Student: The target is a CdiI immunity protein domain-containing protein from Phyllobacterium: MKIPPEFPELCVWFDPQILAVSPEVEDEFDFALKHVTPQQQQVIKHFILDVLENVHDSKELNRIWQGANSNTRFDSDDGIRMYLEEIVRRID

The starting binder is a nanobody of 118 residues: ELQLVESGGGLVQAGGSLTVSCAASGFTSGKYIDHWSRQAPGKERELVATITSNGLISYADTVKGRFTISRDNAKNTLYLQMNSLKPEDTAMYYCARTELGNGSVHYWGQGTQVTVSG

Predicted complex (target, then binder):
Amino acid sequence: MKIPPEFPELCVWFDPQILAVSPEVEDEFDFALKHVTPQQQQVIKHFILDVLENVHDSKELNRIWQGANSNTRFDSDDGIRMYLEEIVRRID
Amino acid sequence: ELQLVESGGGLVQAGGSLTVSCAASGFTSGKYIDHWSRQAPGKERELVATITSNGLISYADTVKGRFTISRDNAKNTLYLQMNSLKPEDTAMYYCARTELGNGSVHYWGQGTQVTVSG
Repeated sequence: MKIPPEFPELCVWFDPQILAVSPEVEDEFDFALKHVTPQQQQVIKHFILDVLENVHDSKELNRIWQGANSNTRFDSDDGIRMYLEEIVRRID
Repeated sequence: ELQLVESGGGLVQAGGSLTVSCAASGFTSGKYIDHWSRQAPGKERELVATITSNGLISYADTVKGRFTISRDNAKNTLYLQMNSLKPEDTAMYYCARTELGNGSVHYWGQGTQVTVSG
């Protein structure tokens, strides 16, 4: 599966260390999404929908996330899928 | 009001392991970020390991591969498992929660001392 460059450009902003010390961050998803344009969001949305439909192996999901944000990991296999679903929900 | 209490600190030999715990009393209804930070004498406080309410984790480069953050929501407790400890890991370890929204609210524990000898 080919990862568009827009996906890492979003995913690097899911950084718990930045969020933990930043003033006035209301929501981690809104914080991340403001760093990409609406046009980039559409590319990201289509990619994530393709991942959610076609990638069911947790090891492959982890590989996709690690390729986009090597500084973070999830504490459970369900965490990645939940983040991807929430990102899609937030994109019109 | 949320209160955080760390425990489990102590003296350990270099190469050893130790787990510190942080018991939270109270409830956070919104999004939050839990973390462990540490402060060695004469140094600034350093963020060590971080976990969001949704389970996203990151580590400082100095502890990657050696430390593991985890949270038990049923016990309302945050953990830091520290392996392959080095003398430079000697510090006061603090747990903290940042509640997101409305100016972000930060809660800090009183700290637990970890001393690595050898």

Where do they meet?

Tutor: Binder CDR2 lies against target P16, Q17, R73, D75 and Y83, with binder L56 among several aromatic side chains. CDR1 touches target L19 and A20, and CDR3 reaches the target loop around V25 and E26. Numbering runs sequentially along each chain, without an antibody scheme. Every structure and effect here is predicted, and none comes from measurement.

Student: With the start as the working design, what does K31R+L56F do?

Tutor: Binder K31, in CDR1, only grazes target D27, E28 and F29, while L56 nestles among target F14, P16, W65, T72, F74 and Y83. The calculation finds little difference, so the working design stays. The nanobody adopts another pose, however: R31 forms a salt bridge with target E9 and touches V12 and W13, and F56 rests on target K34 and H35. The tie therefore doesn't show that phenylalanine fits the original site.

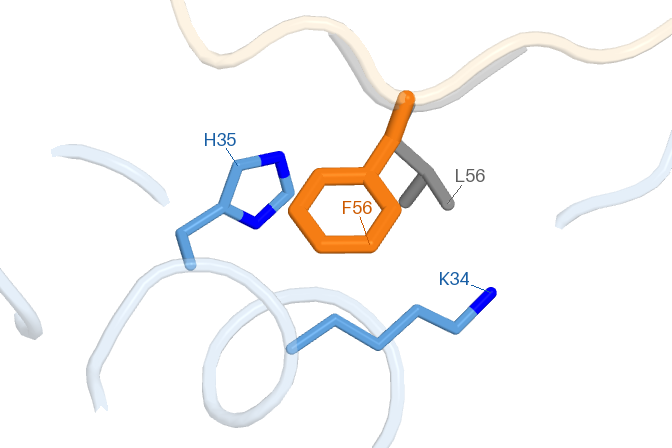
L56F near target K34 and H35, with the old binder laid onto the new pose, the old side chain in gray, the new in orange and target residues in blue. The close-ups each come from a single predicted structure, whose polar contacts are dashed; the text goes by what most predictions agree on, which may be fewer bonds.

Student: And K31R alone?

Tutor: Replacing that loosely engaged lysine is predicted to be neutral and isn't kept. Arginine forms salt bridges with target D27 and E28 and leans on F29, but also sits near the positive target R90. That repulsion, and lost binder hydrogen bonds from N54 and K64, may offset the new attraction.

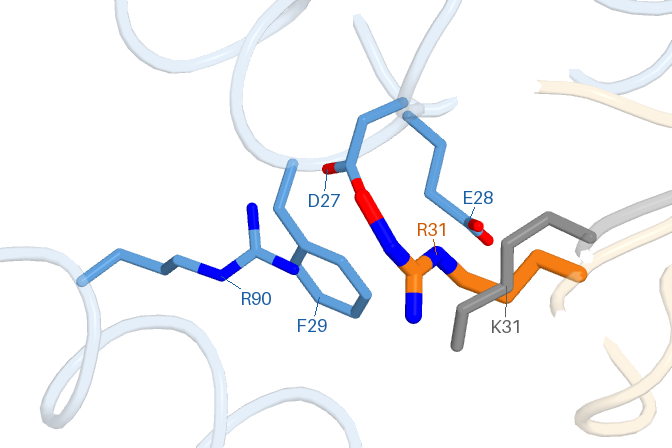
K31R beside target D27, E28, F29 and R90.

Student: What about G55H in CDR2?

Tutor: Binder G55 makes a backbone-to-backbone hydrogen bond with target D75. The mutation is a predicted gain, and this candidate becomes the working design. Histidine lies against D75 and hydrogen-bonds to it, while binder H106 gains a bond to the backbone of target A20. A polar ring plausibly suits the aspartate, at least in this background.

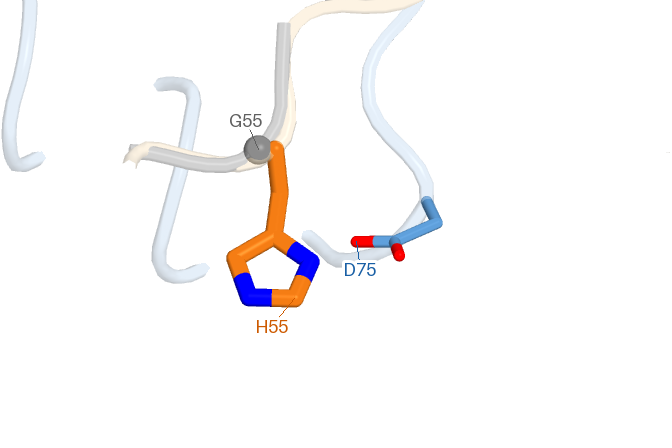
G55H next to target D75.

Student: How does T50W fare on top of that?

Tutor: Binder T50, in CDR2, rests against target P16. Tryptophan is disfavored by the calculation and is dropped. The binder shifts to a different pose, with W50 against target F31, which suggests that this design doesn't readily accommodate the large ring in its original arrangement.

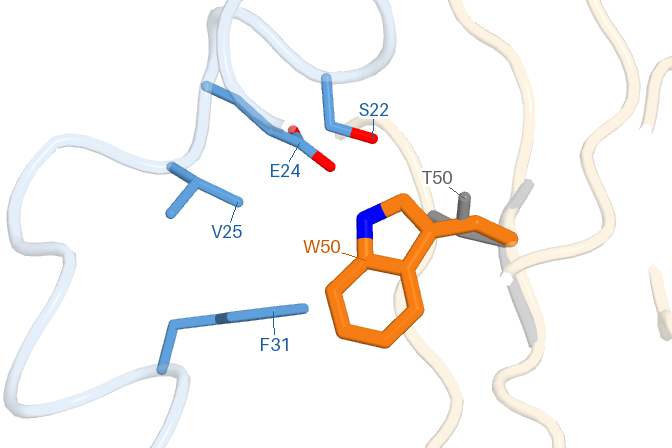
T50W with target S22, E24, V25 and F31, the old binder laid onto the new pose.

Student: What happens with L56I?

Tutor: Binder L56 sits in the hydrophobic patch that includes target F14, W65, F74 and Y83. Isoleucine brings a large predicted loss, so leucine stays. No reliable pose emerges, leaving no new contacts to read. Isoleucine branches closer to the backbone, so shape may matter here beyond hydrophobicity.

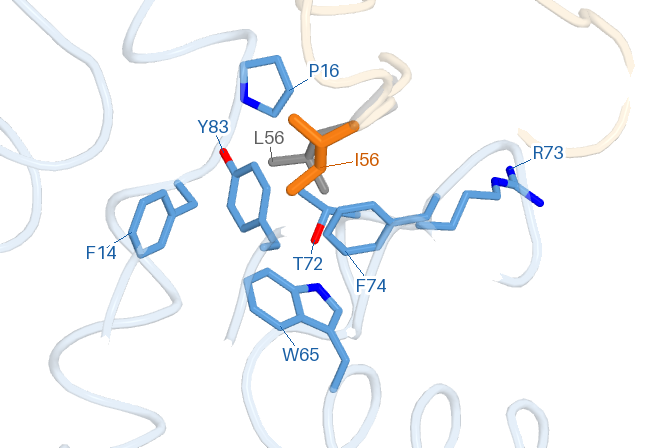
L56I with target F14, P16, W65, F74 and Y83.

Student: And G101R, in CDR3?

Tutor: The backbone of binder G101 hydrogen-bonds to the backbones of target V25 and E26. This mutation is expected to reduce affinity and is set aside. Arginine only brushes those residues, and the bonds are gone. Glycine probably allows a close approach or a turn that a long side chain hinders.

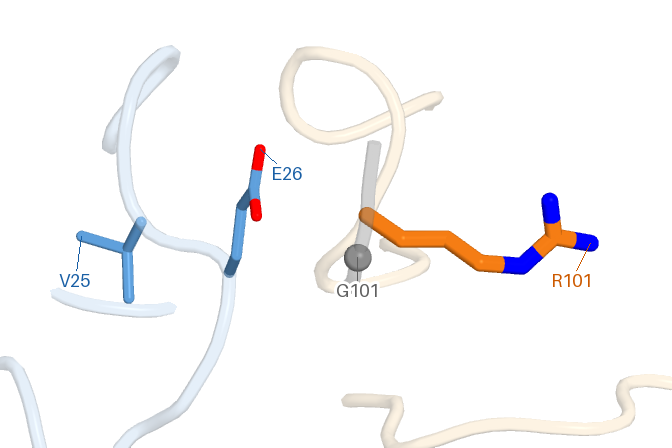
G101R near target V25 and E26.

Student: What if the arginines come together, as K31R+G101R?

Tutor: In the working design, K31 has a salt bridge with target D27, and G101 has those backbone bonds. The pair makes a poorer predicted binder, so neither is kept. R31 pairs with target D27 and E28, still near R90, but R101 again loses its hold on the target loop. The extra charge pairing apparently can't make up for that.

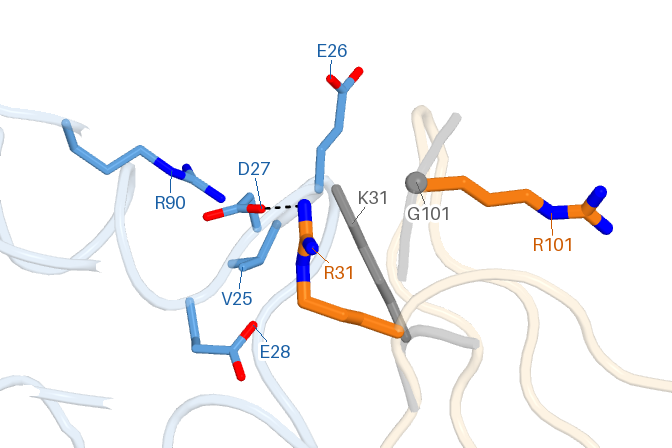
K31R+G101R with target V25, E26, D27, E28 and R90.

Student: What does I33M do in CDR1?

Tutor: Binder I33 lies against target L19 and A20. Methionine is expected to hurt badly, and isoleucine remains. The longer chain reaches target P16 as well, but binder T52, S58 and Y59 lose hydrogen bonds to target Y83, N71 and Q17, respectively. Fitting it in may nudge CDR2 out of place.

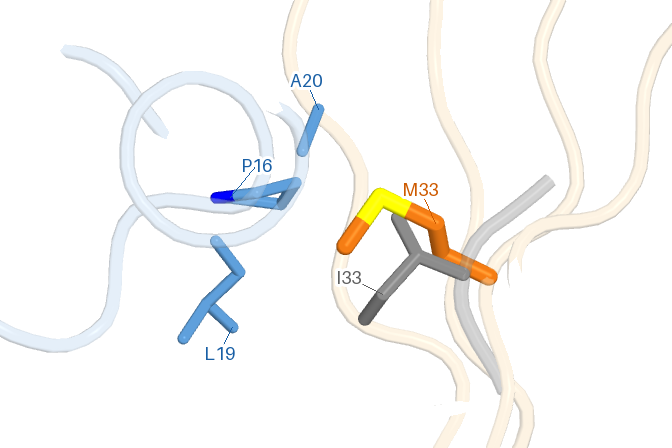
I33M against target P16, L19 and A20.

Student: How about T52N+L100K?

Tutor: Binder T52, in CDR2, touches target P16 and hydrogen-bonds to Y83, while L100, in CDR3, rests on target V25. The calculation favors this candidate, which becomes the working design, still carrying G55H. N52 hydrogen-bonds to target E28 and Y83. K100 bonds to the backbone of target L19, S22 and V25 and lies along L19 and E26. Lysine's amino group is a good partner for backbone carbonyls and may anchor this loop, but neither mutation can be credited alone.

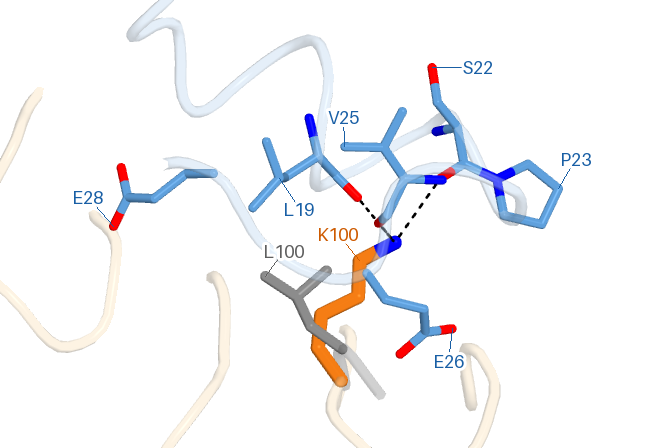
L100K among target L19, S22, V25 and E26.

Student: What does T50W do in this background?

Tutor: Binder T50 now touches both target P16 and Q17. Predicted binding is essentially unchanged, so threonine stays. Tryptophan touches the same pair, and the pose holds. Binder S58 gains a hydrogen bond while H55 and T98 give up bonds, possibly an even trade. Tolerance for bulk here seems to depend on the rest of the interface.

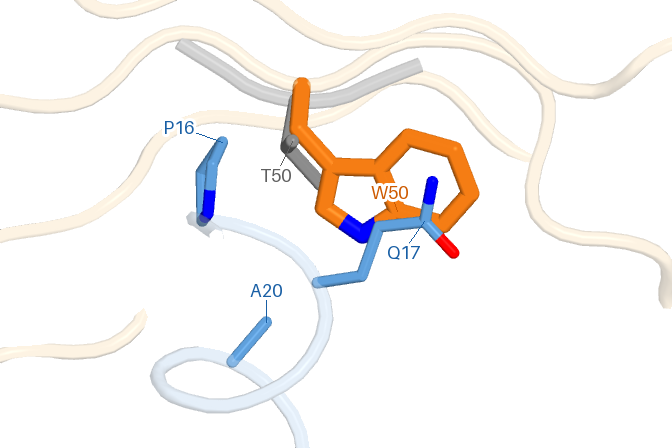
T50W beside target P16, Q17 and A20.

Student: And S58Y+S104H?

Tutor: Binder S58, in CDR2, touches target P16 and hydrogen-bonds to Q17. S104, in CDR3, sits against target P23 and bonds to its backbone and to E26. This candidate is a far poorer predicted binder and is discarded. It has no dependable pose to inspect. Large rings may crowd places suited to serine, though the pair doesn't tell us which matters.

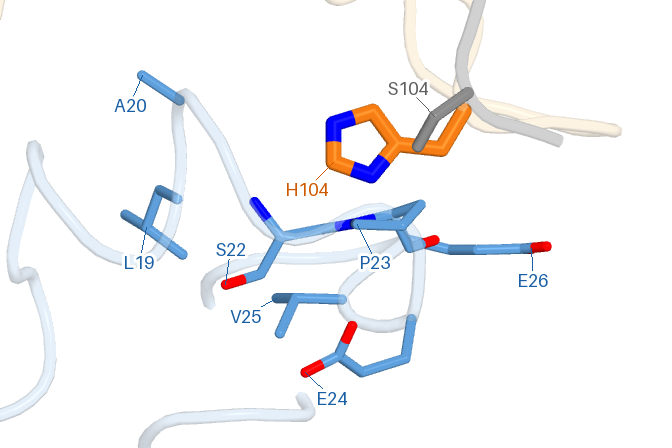
S104H with target S22, P23, E24, V25 and E26.

Student: What comes of Y59E?

Tutor: Binder Y59, in CDR2, makes only glancing contact with target Q17 and R73. The prediction is about level, and tyrosine is retained. Glutamate forms a salt bridge with R73, but at the edge of an interface such a pair may only repay the cost of shedding water.

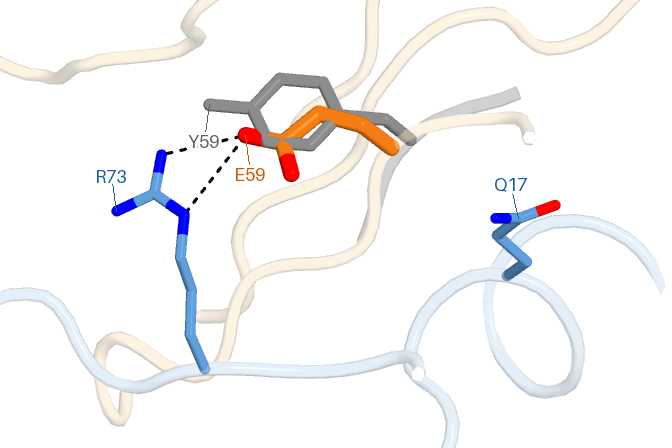
Y59E near target Q17 and R73.

Student: What about I57T, in the same loop?

Tutor: Binder I57 pairs its backbone with that of target R73 and leans on D75. Threonine is expected to hurt, so it isn't adopted. It keeps the backbone pairing and adds a hydrogen bond to the R73 backbone, but loses the contact with D75. Isoleucine's larger nonpolar surface seems worth more than the added bond.

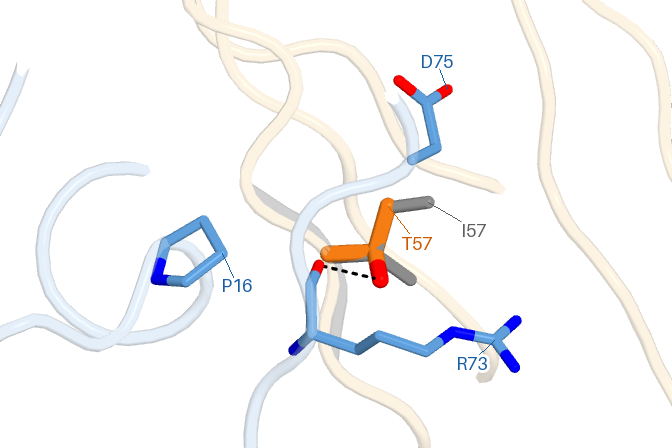
I57T with target P16, R73 and D75.

Student: How does S58Y behave by itself?

Tutor: It replaces the serine that touches target P16 and bonds to Q17. The calculation strongly disfavors it, and serine stays. Tyrosine still engages both residues, but binder I33 comes off target P16, T50 comes off Q17, and H55 loses its backbone bond to D75. The ring may wedge its neighbors away. It causes a large predicted loss even without S104H.

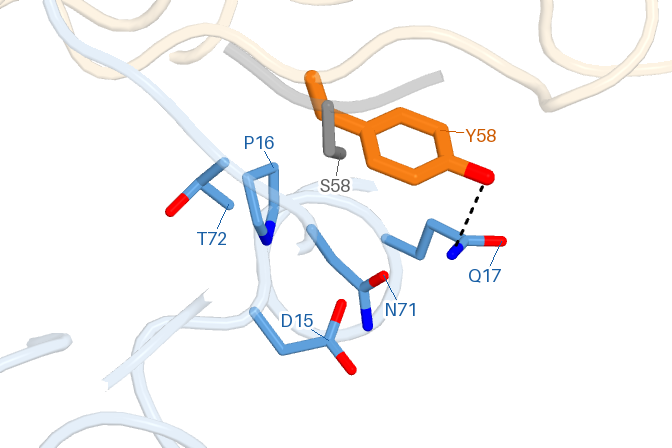
S58Y among target D15, P16, Q17, N71 and T72.

Student: What does H55G do?

Tutor: Binder H55 rests on target D75, bonding through both side chain and backbone. Returning to glycine is expected to enhance affinity, and this becomes the working design. Only the backbone bond to D75 remains, and binder N52 loses its bond to target E28, so the contacts don't explain the gain. Histidine is favored before T52N+L100K and glycine after, which points to a dependence on context.

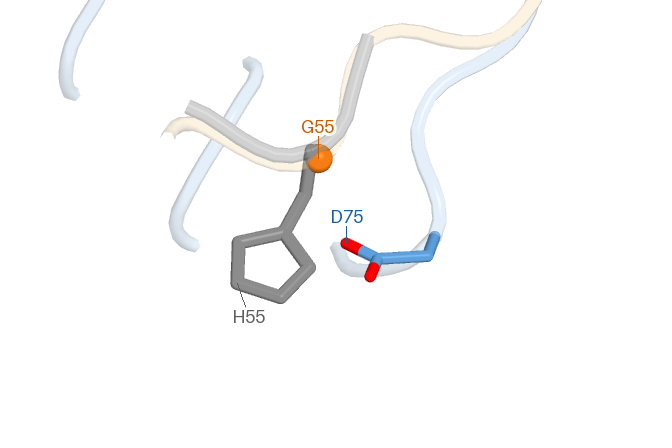
H55G next to target D75.

Student: And N52Q+S104R?

Tutor: Binder N52 hydrogen-bonds to target Y83, while S104 touches target P23 and bonds through its backbone to E26. The predicted loss is large, and neither mutation is carried forward. Q52 merely skims target L19, E28 and Y83, and R104 keeps the P23 contact without the E26 bond. Binder K100 gains a salt bridge with target E28, but N54 and L56 lose contact with target M82 and F14, respectively. The longer side chains may disturb the fit, though their effects can't be separated.

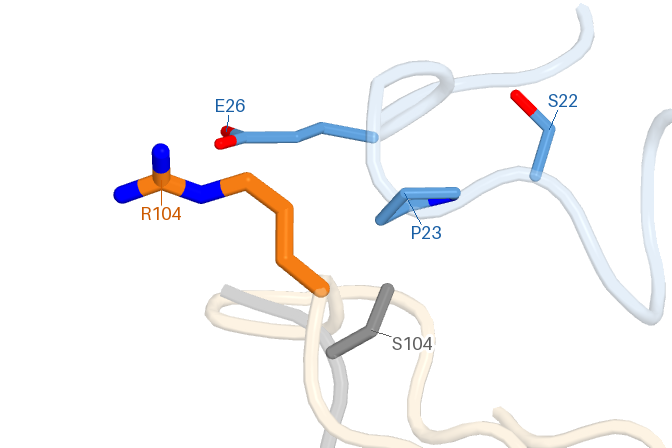
S104R near target S22, P23 and E26.

Student: What about G55I?

Tutor: Binder G55 has just its backbone bond to target D75. Isoleucine is expected to reduce affinity sharply, so glycine stays. I55 keeps that bond and reaches target F74, G79, M82 and Y83. Meanwhile binder N54 loses target M82, I33 loses P16, and S58 loses a bond to D15. A side chain branched near the backbone may strain this turn in a way that glycine and histidine don't.

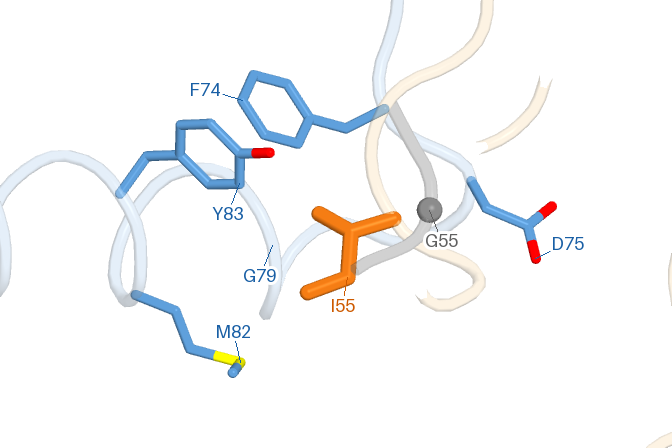
G55I with target F74, D75, G79, M82 and Y83.

Student: Which candidate ranks highest overall?

Tutor: The starting sequence with T52N+L100K, and glycine at position 55. It is a far better predicted binder than the start, with a confidently modelled interface: ELQLVESGGGLVQAGGSLTVSCAASGFTSGKYIDHWSRQAPGKERELVATINSNGLISYADTVKGRFTISRDNAKNTLYLQMNSLKPEDTAMYYCARTEKGNGSVHYWGQGTQVTVSG

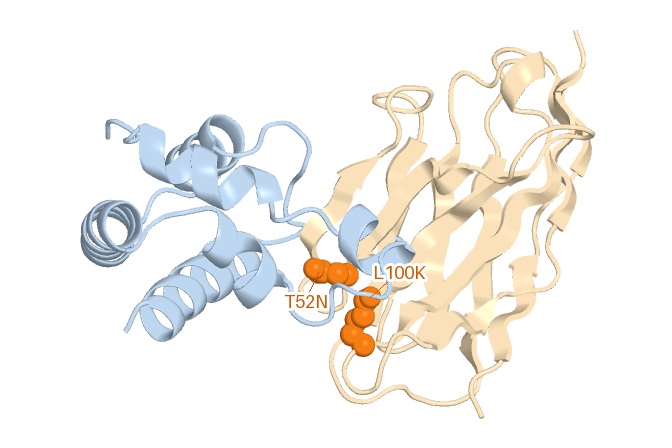
The whole final complex, with the target pale blue, the binder pale orange and side chains that differ from the start as orange spheres.

Student: So what does this target want from a binder?

Tutor: The predictions favor a closely fitted CDR2. That means leucine at binder position 56 in the target's aromatic patch, isoleucine at 57 with its backbone paired to target R73, and a small polar serine at 58 beside target D15 and P16. In the final setting, glycine at 55 is preferred against target D75. In CDR1, isoleucine at 33 covers target P16, L19 and A20.

They also favor the combination of asparagine at binder position 52, bonding to target Y83, and lysine at 100, bonding to the backbone of target L19, S22 and V25. Glycine at 101 appears to keep CDR3 close to that loop.

They argue against isoleucine at binder positions 55 or 56, threonine at 57, tyrosine at 58, methionine at 33, arginine at 101, and N52Q+S104R together. Extra salt bridges from positions 31 or 59 bring no predicted benefit, nor does tryptophan at 50. On this surface, a new contact should be weighed against what its neighbors lose.